# Interface mutations in a minibinder against a DUF86 domain-containing protein

The target is a DUF86 domain-containing protein from Hyphomicrobiales.

Target sequence: MADRTVFRLQDIVDSIDKIDTLLDGNRFDDLYRDDVQRAAFERFLEILSEASKHIPEDLKKEEPSVPWSQIRGIGNHLRHAYHRVDFEILWNTWENGELAELKSAVMRMLEKISS

Starting binder sequence: SDEEEERAKQLRIKAFKLARKAIKRLLAATPGLSPVEQNLLQHAAIKAFRKAYDEIADEFGEIRSEEDVERLLARFMPELERALQ

Predicted structure:
Amino acid sequence: MADRTVFRLQDIVDSIDKIDTLLDGNRFDDLYRDDVQRAAFERFLEILSEASKHIPEDLKKEEPSVPWSQIRGIGNHLRHAYHRVDFEILWNTWENGELAELKSAVMRMLEKISS
Amino acid sequence: SDEEEERAKQLRIKAFKLARKAIKRLLAATPGLSPVEQNLLQHAAIKAFRKAYDEIADEFGEIRSEEDVERLLARFMPELERALQ
Repeated sequence: MADRTVFRLQDIVDSIDKIDTLLDGNRFDDLYRDDVQRAAFERFLEILSEASKHIPEDLKKEEPSVPWSQIRGIGNHLRHAYHRVDFEILWNTWENGELAELKSAVMRMLEKISS
Repeated sequence: SDEEEERAKQLRIKAFKLARKAIKRLLAATPGLSPVEQNLLQHAAIKAFRKAYDEIADEFGEIRSEEDVERLLARFMPELERALQ
């Protein structure tokens, strides 16, 4: 149980780091018009969204600043990301700092488990 | 032209990648910061760098050379370092 949770938490951190590297210096339209970069962004979001579903609820309760319902909803927007508005919602999850908040929360969870 | 736009985009991407690397290095070298604090400060610093980048673009036009990137970083990093004290 704890070992699988640690792997899921590490997947979230890794995916967010990859998104940061991918998106640094890009504007929305740079990413939106690039099929390869768009696919990579969507894949990393898919990984973190799926991993977040398996985080124990007790750990999530300790991190109420994370918009858990929005993180859970990433999958729906991914299924419709060929629409510009759905892709903008995904972009804004990164741009507005919600992934940075998720990463900080996951880092705290990792510290708690390792102590 | 399309070539000029692509070149400006690549310089912008390079500037942000260099800034992130420099910020990460500075935060790792700053005493008393936990990994969580480093993550939050890195995010805030990247947002501040984006604002600085946009201000230069408004004042002087787009950044157009690697020398412009180096000058922006040389202005930005000492200010960030002072803010961390």

All structures and mutational effects described here are computed, and none has been measured experimentally.

## Polar contacts of the two helices and the loop

If Asn39→Gln + Glu62→Tyr is introduced, the binder is predicted to bind the target far worse. Asn39, on binder helix 2, hydrogen-bonds to the target's Ser104 and Ala100 backbone, while loop residue Glu62 forms a salt bridge with target Arg27. The variant cannot be placed reliably on the target. A longer amide may misalign the hydrogen bonds and tyrosine removes a charge, but the two effects cannot be separated.

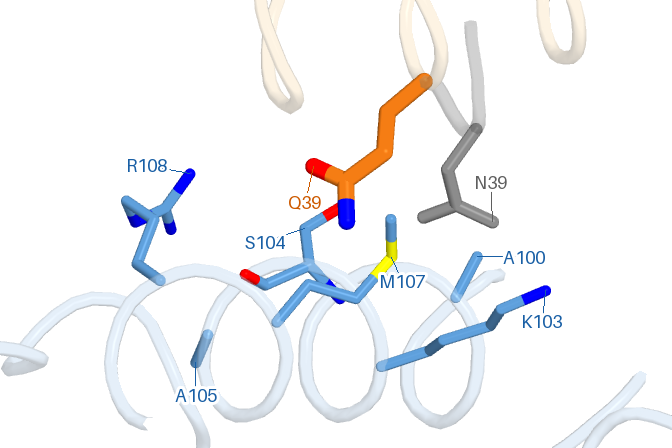
Asn39→Gln overlaid on the earlier pose near target Ala100, Lys103 and Ser104, with the old side chain gray, the new one orange and target residues blue. Only one of the repeated predictions is pictured each time, with dashes for its possible hydrogen bonds; the discussion ignores those that don't recur across predictions.

After Arg12→Glu, the predicted affinity is far lower than that of the starting design. Arg12, on binder helix 1, hydrogen-bonds to the backbone of target Gly25 and pairs with target Asp30. No dependable binding mode emerges with glutamate, which cannot donate that hydrogen bond and probably repels the aspartate.

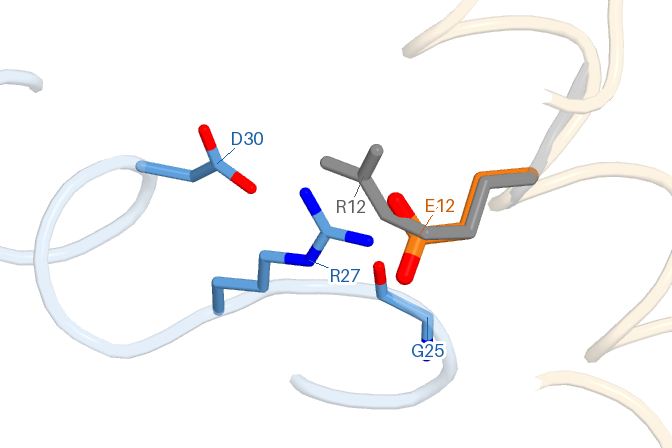
Arg12→Glu overlaid on the earlier pose, with target Gly25, Arg27 and Asp30.

Following Arg20→Gln, the target is expected to be bound far more weakly than by the starting design. Arg20, further along helix 1, rests against target Asp20 and forms a salt bridge with target Asp24. The variant's placement is uncertain, but the result suggests that a shorter, neutral side chain cannot replace arginine at this acidic patch.

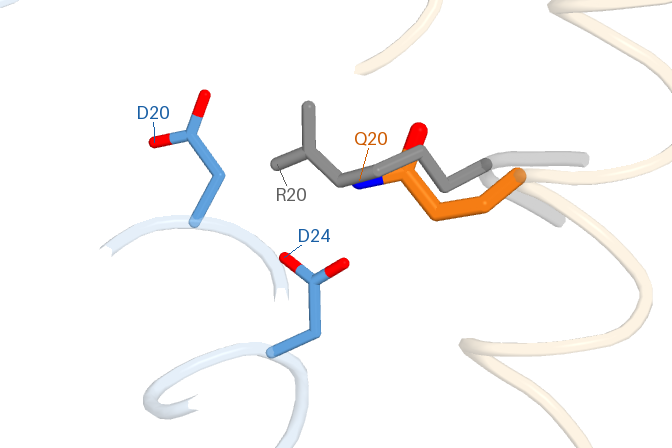
Arg20→Gln overlaid on the earlier pose, with target Asp20 and Asp24.

If Lys9→Arg + Glu62→Phe is made, modelled binding is much worse. Lys9 on helix 1 touches target Asp30, and the variant yields no trustworthy complex for comparison. As with tyrosine, an aromatic ring at binder position 62 cannot form the salt bridge to target Arg27. That is a plausible shared cause, although neither mutation of Glu62 is tested alone.

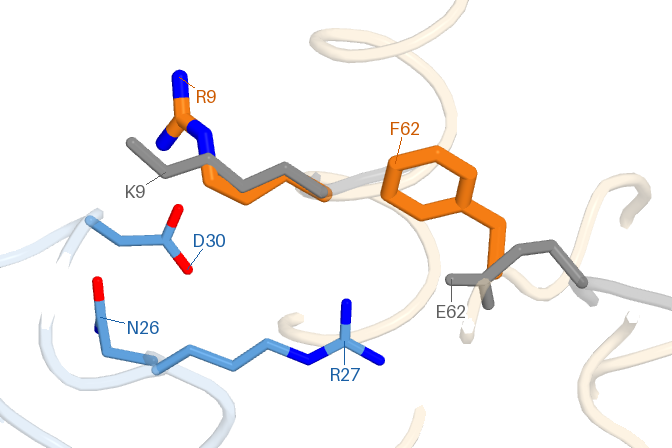
Lys9→Arg + Glu62→Phe overlaid on the earlier pose, with target Asn26, Arg27 and Asp30.

## The target loop around Gly25

After Ile13→Arg + Phe60→Leu, the computed affinity is higher, and both mutations are carried forward. On helix 1, Ile13 lies against target Gly25, whereas arginine hydrogen-bonds to target Asn26. Binder loop position 60 has no persistent target contact with either side chain. Elsewhere, binder Ile46 meets target Asp24 and binder Asp58 pairs with target Arg27, while binder Arg20 and Leu40 lose their packing against target Asp24 and Ser104, respectively. A long hydrogen-bond donor may suit this polar loop better than isoleucine, but Leu60 could contribute indirectly.

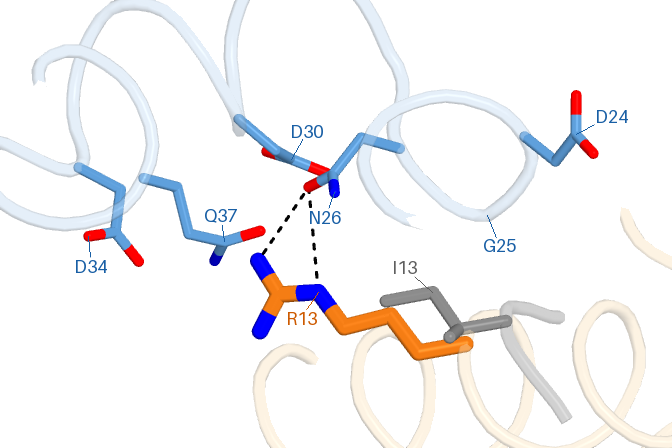
Ile13→Arg, with target Gly25, Asn26, Asp30 and Asp34.

Following Arg12→Ile + Phe16→His, the target is predicted to be bound less well than by the best design so far. Isoleucine touches target Gly25 but gives up the hydrogen bond to its backbone. One turn along helix 1, histidine covers target Asp24 and Gly25 as phenylalanine does. Binder Arg50 gains a hydrogen bond to the target Asn26 backbone, and binder Ile46 leaves target Asp24. The missing Arg12 hydrogen bond may explain the decline, as may the more polar ring at position 16.

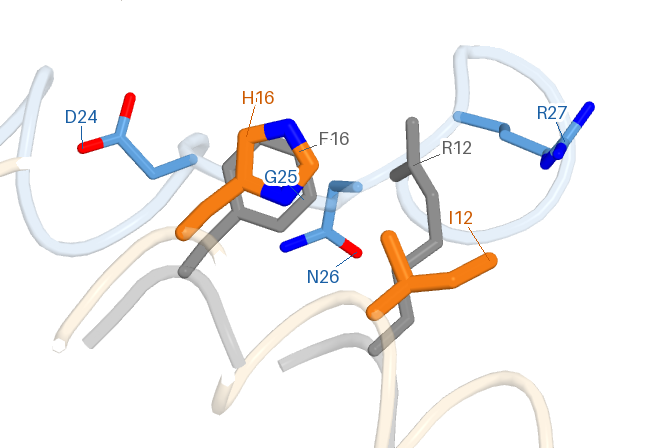
Arg12→Ile + Phe16→His, with target Asp24, Gly25, Asn26 and Arg27.

## The target surfaces at Gly97 and Asp24

If His43→Phe is made, the binder is expected to bind better, and this variant becomes the best design so far. Before the mutation, His43 on helix 2 contacts only target Ala100, whereas phenylalanine also covers target Gly97. Glycine and alanine leave room for a flat ring to approach the backbone, so the gain probably reflects better nonpolar packing.

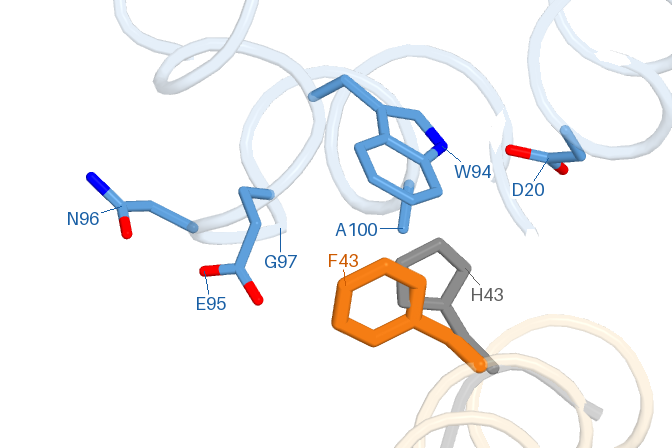
His43→Phe, with target Trp94, Gly97 and Ala100.

After Phe16→Lys + Arg50→Lys, the modelled affinity is far lower. Binder Phe16 lies over target Asp24 and Gly25, and Arg50 on helix 2 forms a salt bridge with the same aspartate. The variant has no reliable bound orientation. Both lysines could in principle complement that acid, which suggests that ring packing, the reach of arginine, or both matter more than positive charge alone.

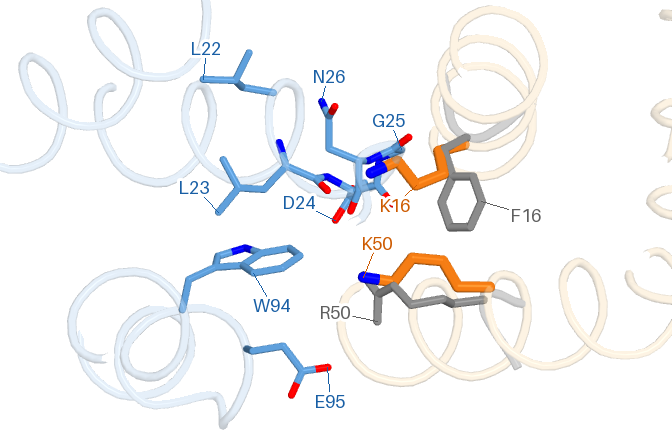
Phe16→Lys + Arg50→Lys overlaid on the earlier pose, with target Asp24, Gly25, Trp94 and Glu95.

Following Ile46→Met + Asp58→Asn, the target is predicted to be bound more tightly than by the best design so far, and both helix 2 mutations are kept. Methionine touches target Asp24, as isoleucine does, while Asn58 gives up the salt bridge to target Arg27. Binder Leu40 regains target Ser104, and binder Arg13 loses a salt bridge to target Asp34. These contacts do not readily explain the improvement.

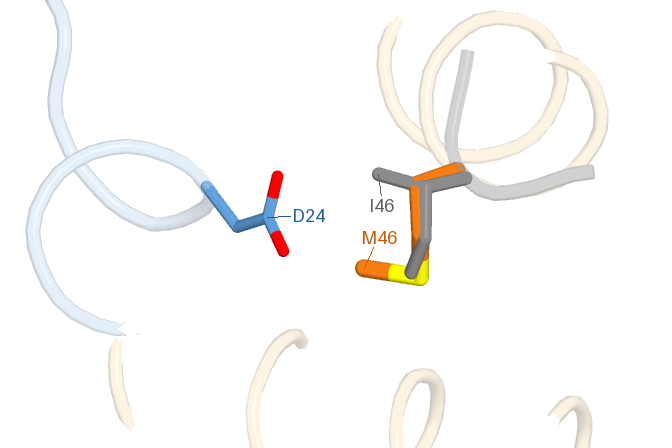
Ile46→Met, with target Asp24.

If Phe43→Thr is introduced, computed binding is far worse. Threonine stays in contact with target Ala100 but no longer reaches target Gly97. Because this mutation is made alone, it supports the inference that a small, branched, polar side chain covers too little of this surface.

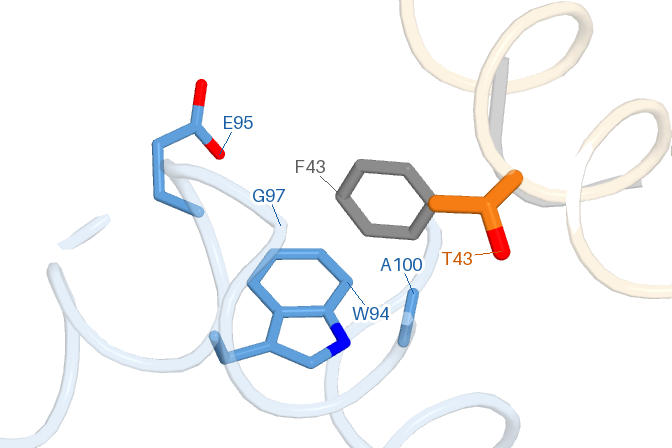
Phe43→Thr, with target Trp94, Gly97 and Ala100.

After Arg20→Gly, the expected affinity is much lower. Arginine contacts target Asp20 and pairs with target Asp24, and without it the binder finds no well-defined position. Glycine may also weaken helix 1, but the similar result with helix-compatible glutamine points to loss of the long, charged side chain as the common cause.

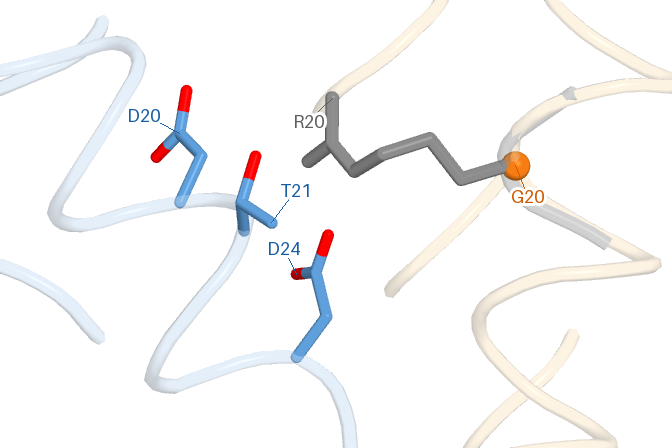
Arg20→Gly overlaid on the earlier pose, with target Asp20, Thr21 and Asp24.

## Binder helix 1 and position 43

Following Lys9→Arg + Phe43→Val, the target is predicted to be bound less well than by the best design so far. Arg9 remains against target Asp30 but lacks the salt bridge that Lys9 makes at this stage. Valine keeps target Ala100 and loses target Gly97. Binder Asn39 gains a hydrogen bond to target Lys103, but both it and binder Arg12 lose their hydrogen bonds to the target backbone, and binder Leu40 leaves target Ser104. Reduced coverage at position 43 would fit the threonine result, although either mutation may contribute.

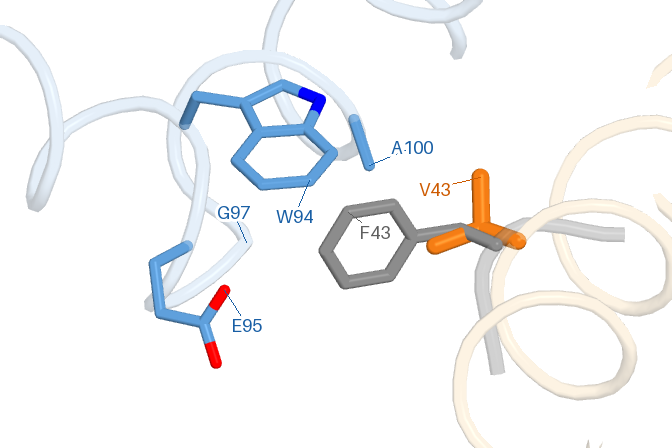
Phe43→Val, with target Trp94, Gly97 and Ala100.

If Arg12→Phe + Phe43→Asp is made, the binder is expected to bind worse. Phe12 spreads across target Gly25, Asn26 and Arg27 without arginine's hydrogen bond to the backbone. Asp43 retains target Ala100, loses target Gly97 and brings a negative charge close to target Asp20. Binder Arg13 trades its hydrogen bond to target Asn26 for contact with Gly25. New packing of binder Leu40 against target Glu101, and of binder Lys47 against target Trp94, apparently does not offset the losses and the likely repulsion.

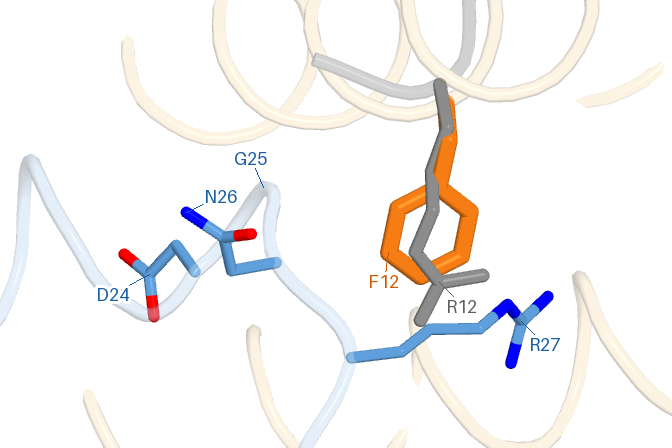
Arg12→Phe, with target Gly25, Asn26 and Arg27.

After Phe16→Asn + Phe43→Tyr, the predicted affinity is far lower. Asn16 still touches target Asp24 and Gly25, and binder Arg13 gains contact with that glycine. Tyrosine preserves the packing against target Gly97 and Ala100 and adds hydrogen bonds to the target backbone at Glu95 and Gly97. The contacts alone do not account for the decline. Losing the broad ring at position 16, or partly burying a hydroxyl at position 43, could be responsible.

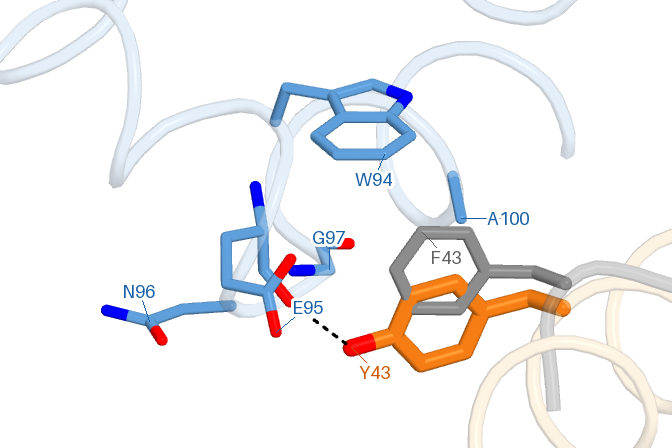
Phe43→Tyr, with target Glu95, Gly97 and Ala100.

Following Arg12→Gly + Phe43→Leu, the target is expected to be bound far more weakly than by the best design so far. Gly12 only grazes target Gly25, whereas leucine retains both target Gly97 and Ala100. Binder Arg13 loses its hydrogen bond to target Asn26 and binder Met46 leaves target Asp24, although binder Arg20 gains a salt bridge to target Asp20. The pattern suggests a loosened hold on the target loop, without showing that leucine is harmless.

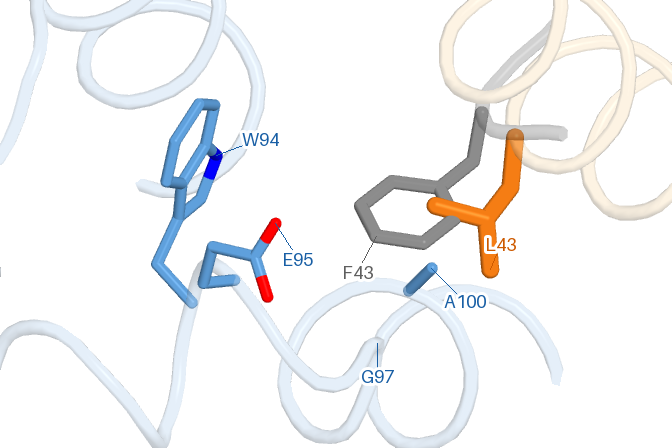
Phe43→Leu, with target Trp94, Gly97 and Ala100.

If Phe16→Ala + Arg20→Met is introduced, modelled binding is far worse. These neighbours on helix 1 converge on target Asp24, one by packing and the other through a salt bridge. The new contacts are unknown because the complex is too uncertain. Methionine is long but uncharged, so the result agrees with a need for charge at position 20, though removal of the Phe16 ring may matter as much.

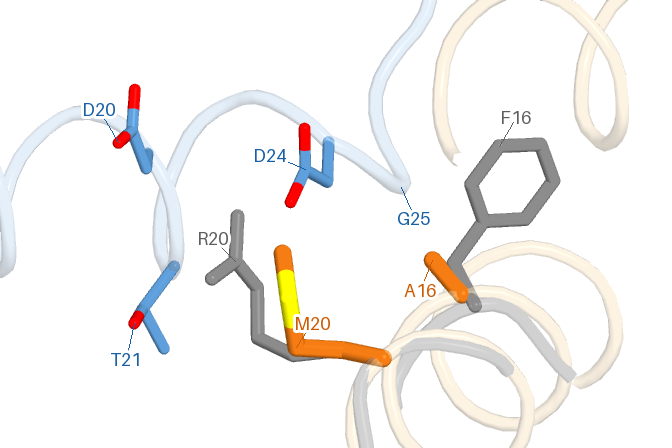
Phe16→Ala + Arg20→Met overlaid on the earlier pose, with target Asp20, Asp24 and Gly25.

## The contacts at target Asn26 and Ser104

After Arg13→Lys + Val36→Asn, the computed affinity is about the same, and neither mutation is kept. Lysine loses the hydrogen bond to target Asn26 and only brushes target Gly25, Asn26 and Gln37. On helix 2, Asn36 preserves valine's contacts with target Ser104 and Met107 and adds a hydrogen bond to the serine. Binder Leu40 also reaches target Glu101, and binder Phe43 reaches target Trp94 and Glu95. Gains and losses may cancel, or both positions may simply be tolerant.

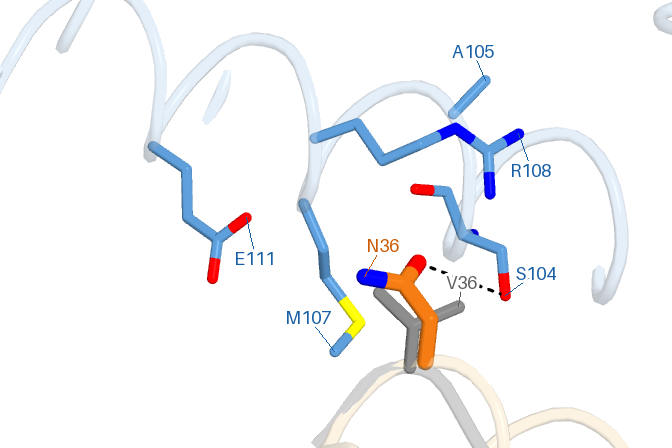
Val36→Asn, with target Ser104, Met107 and Arg108.

## The interface as a whole

The best design overall carries Ile13→Arg + His43→Phe + Ile46→Met + Asp58→Asn + Phe60→Leu. It is predicted to bind far better than the starting design, and its interface is modelled with confidence.

Final binder sequence: SDEEEERAKQLRRKAFKLARKAIKRLLAATPGLSPVEQNLLQFAAMKAFRKAYDEIANELGEIRSEEDVERLLARFMPELERALQ

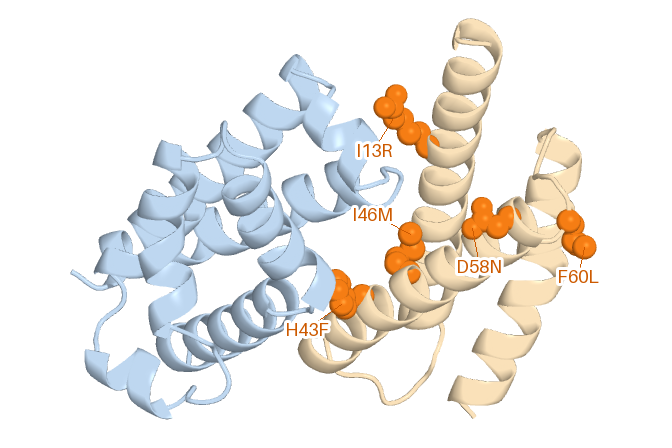
The final complex, with the target pale blue, the binder pale orange and side chains that differ from the start shown as orange spheres.

On binder helix 1, the predictions favor positive charge and hydrogen-bond donors facing the target's acidic stretch from Asp20 to Asp30. Single mutations support Arg20, which pairs with target Asp24, and Arg12, which hydrogen-bonds to the target Gly25 backbone. Phe16 between them also appears important, although it is only ever changed alongside another residue. Binder Lys9 and Arg13 complete this face by engaging target Asp30 and Asn26, respectively.

On helix 2, they favor a nonpolar aromatic ring at position 43 over target Gly97 and Ala100, the only gain traced to a single mutation. Binder Asn39 hydrogen-bonds to target Ala100 and Ser104, Met46 lies against target Asp24, and Lys47 and Arg50 engage target Glu95, but their individual contributions are not isolated. Binder position 36 appears to accept either valine or asparagine.

The predictions disfavor neutral residues at binder position 20, charge reversal or loss of the hydrogen-bond donor at position 12, small or acidic side chains at position 43, and probably replacement of Phe16. They favor keeping these arginines and phenylalanines over exchanging them for additional contacts elsewhere.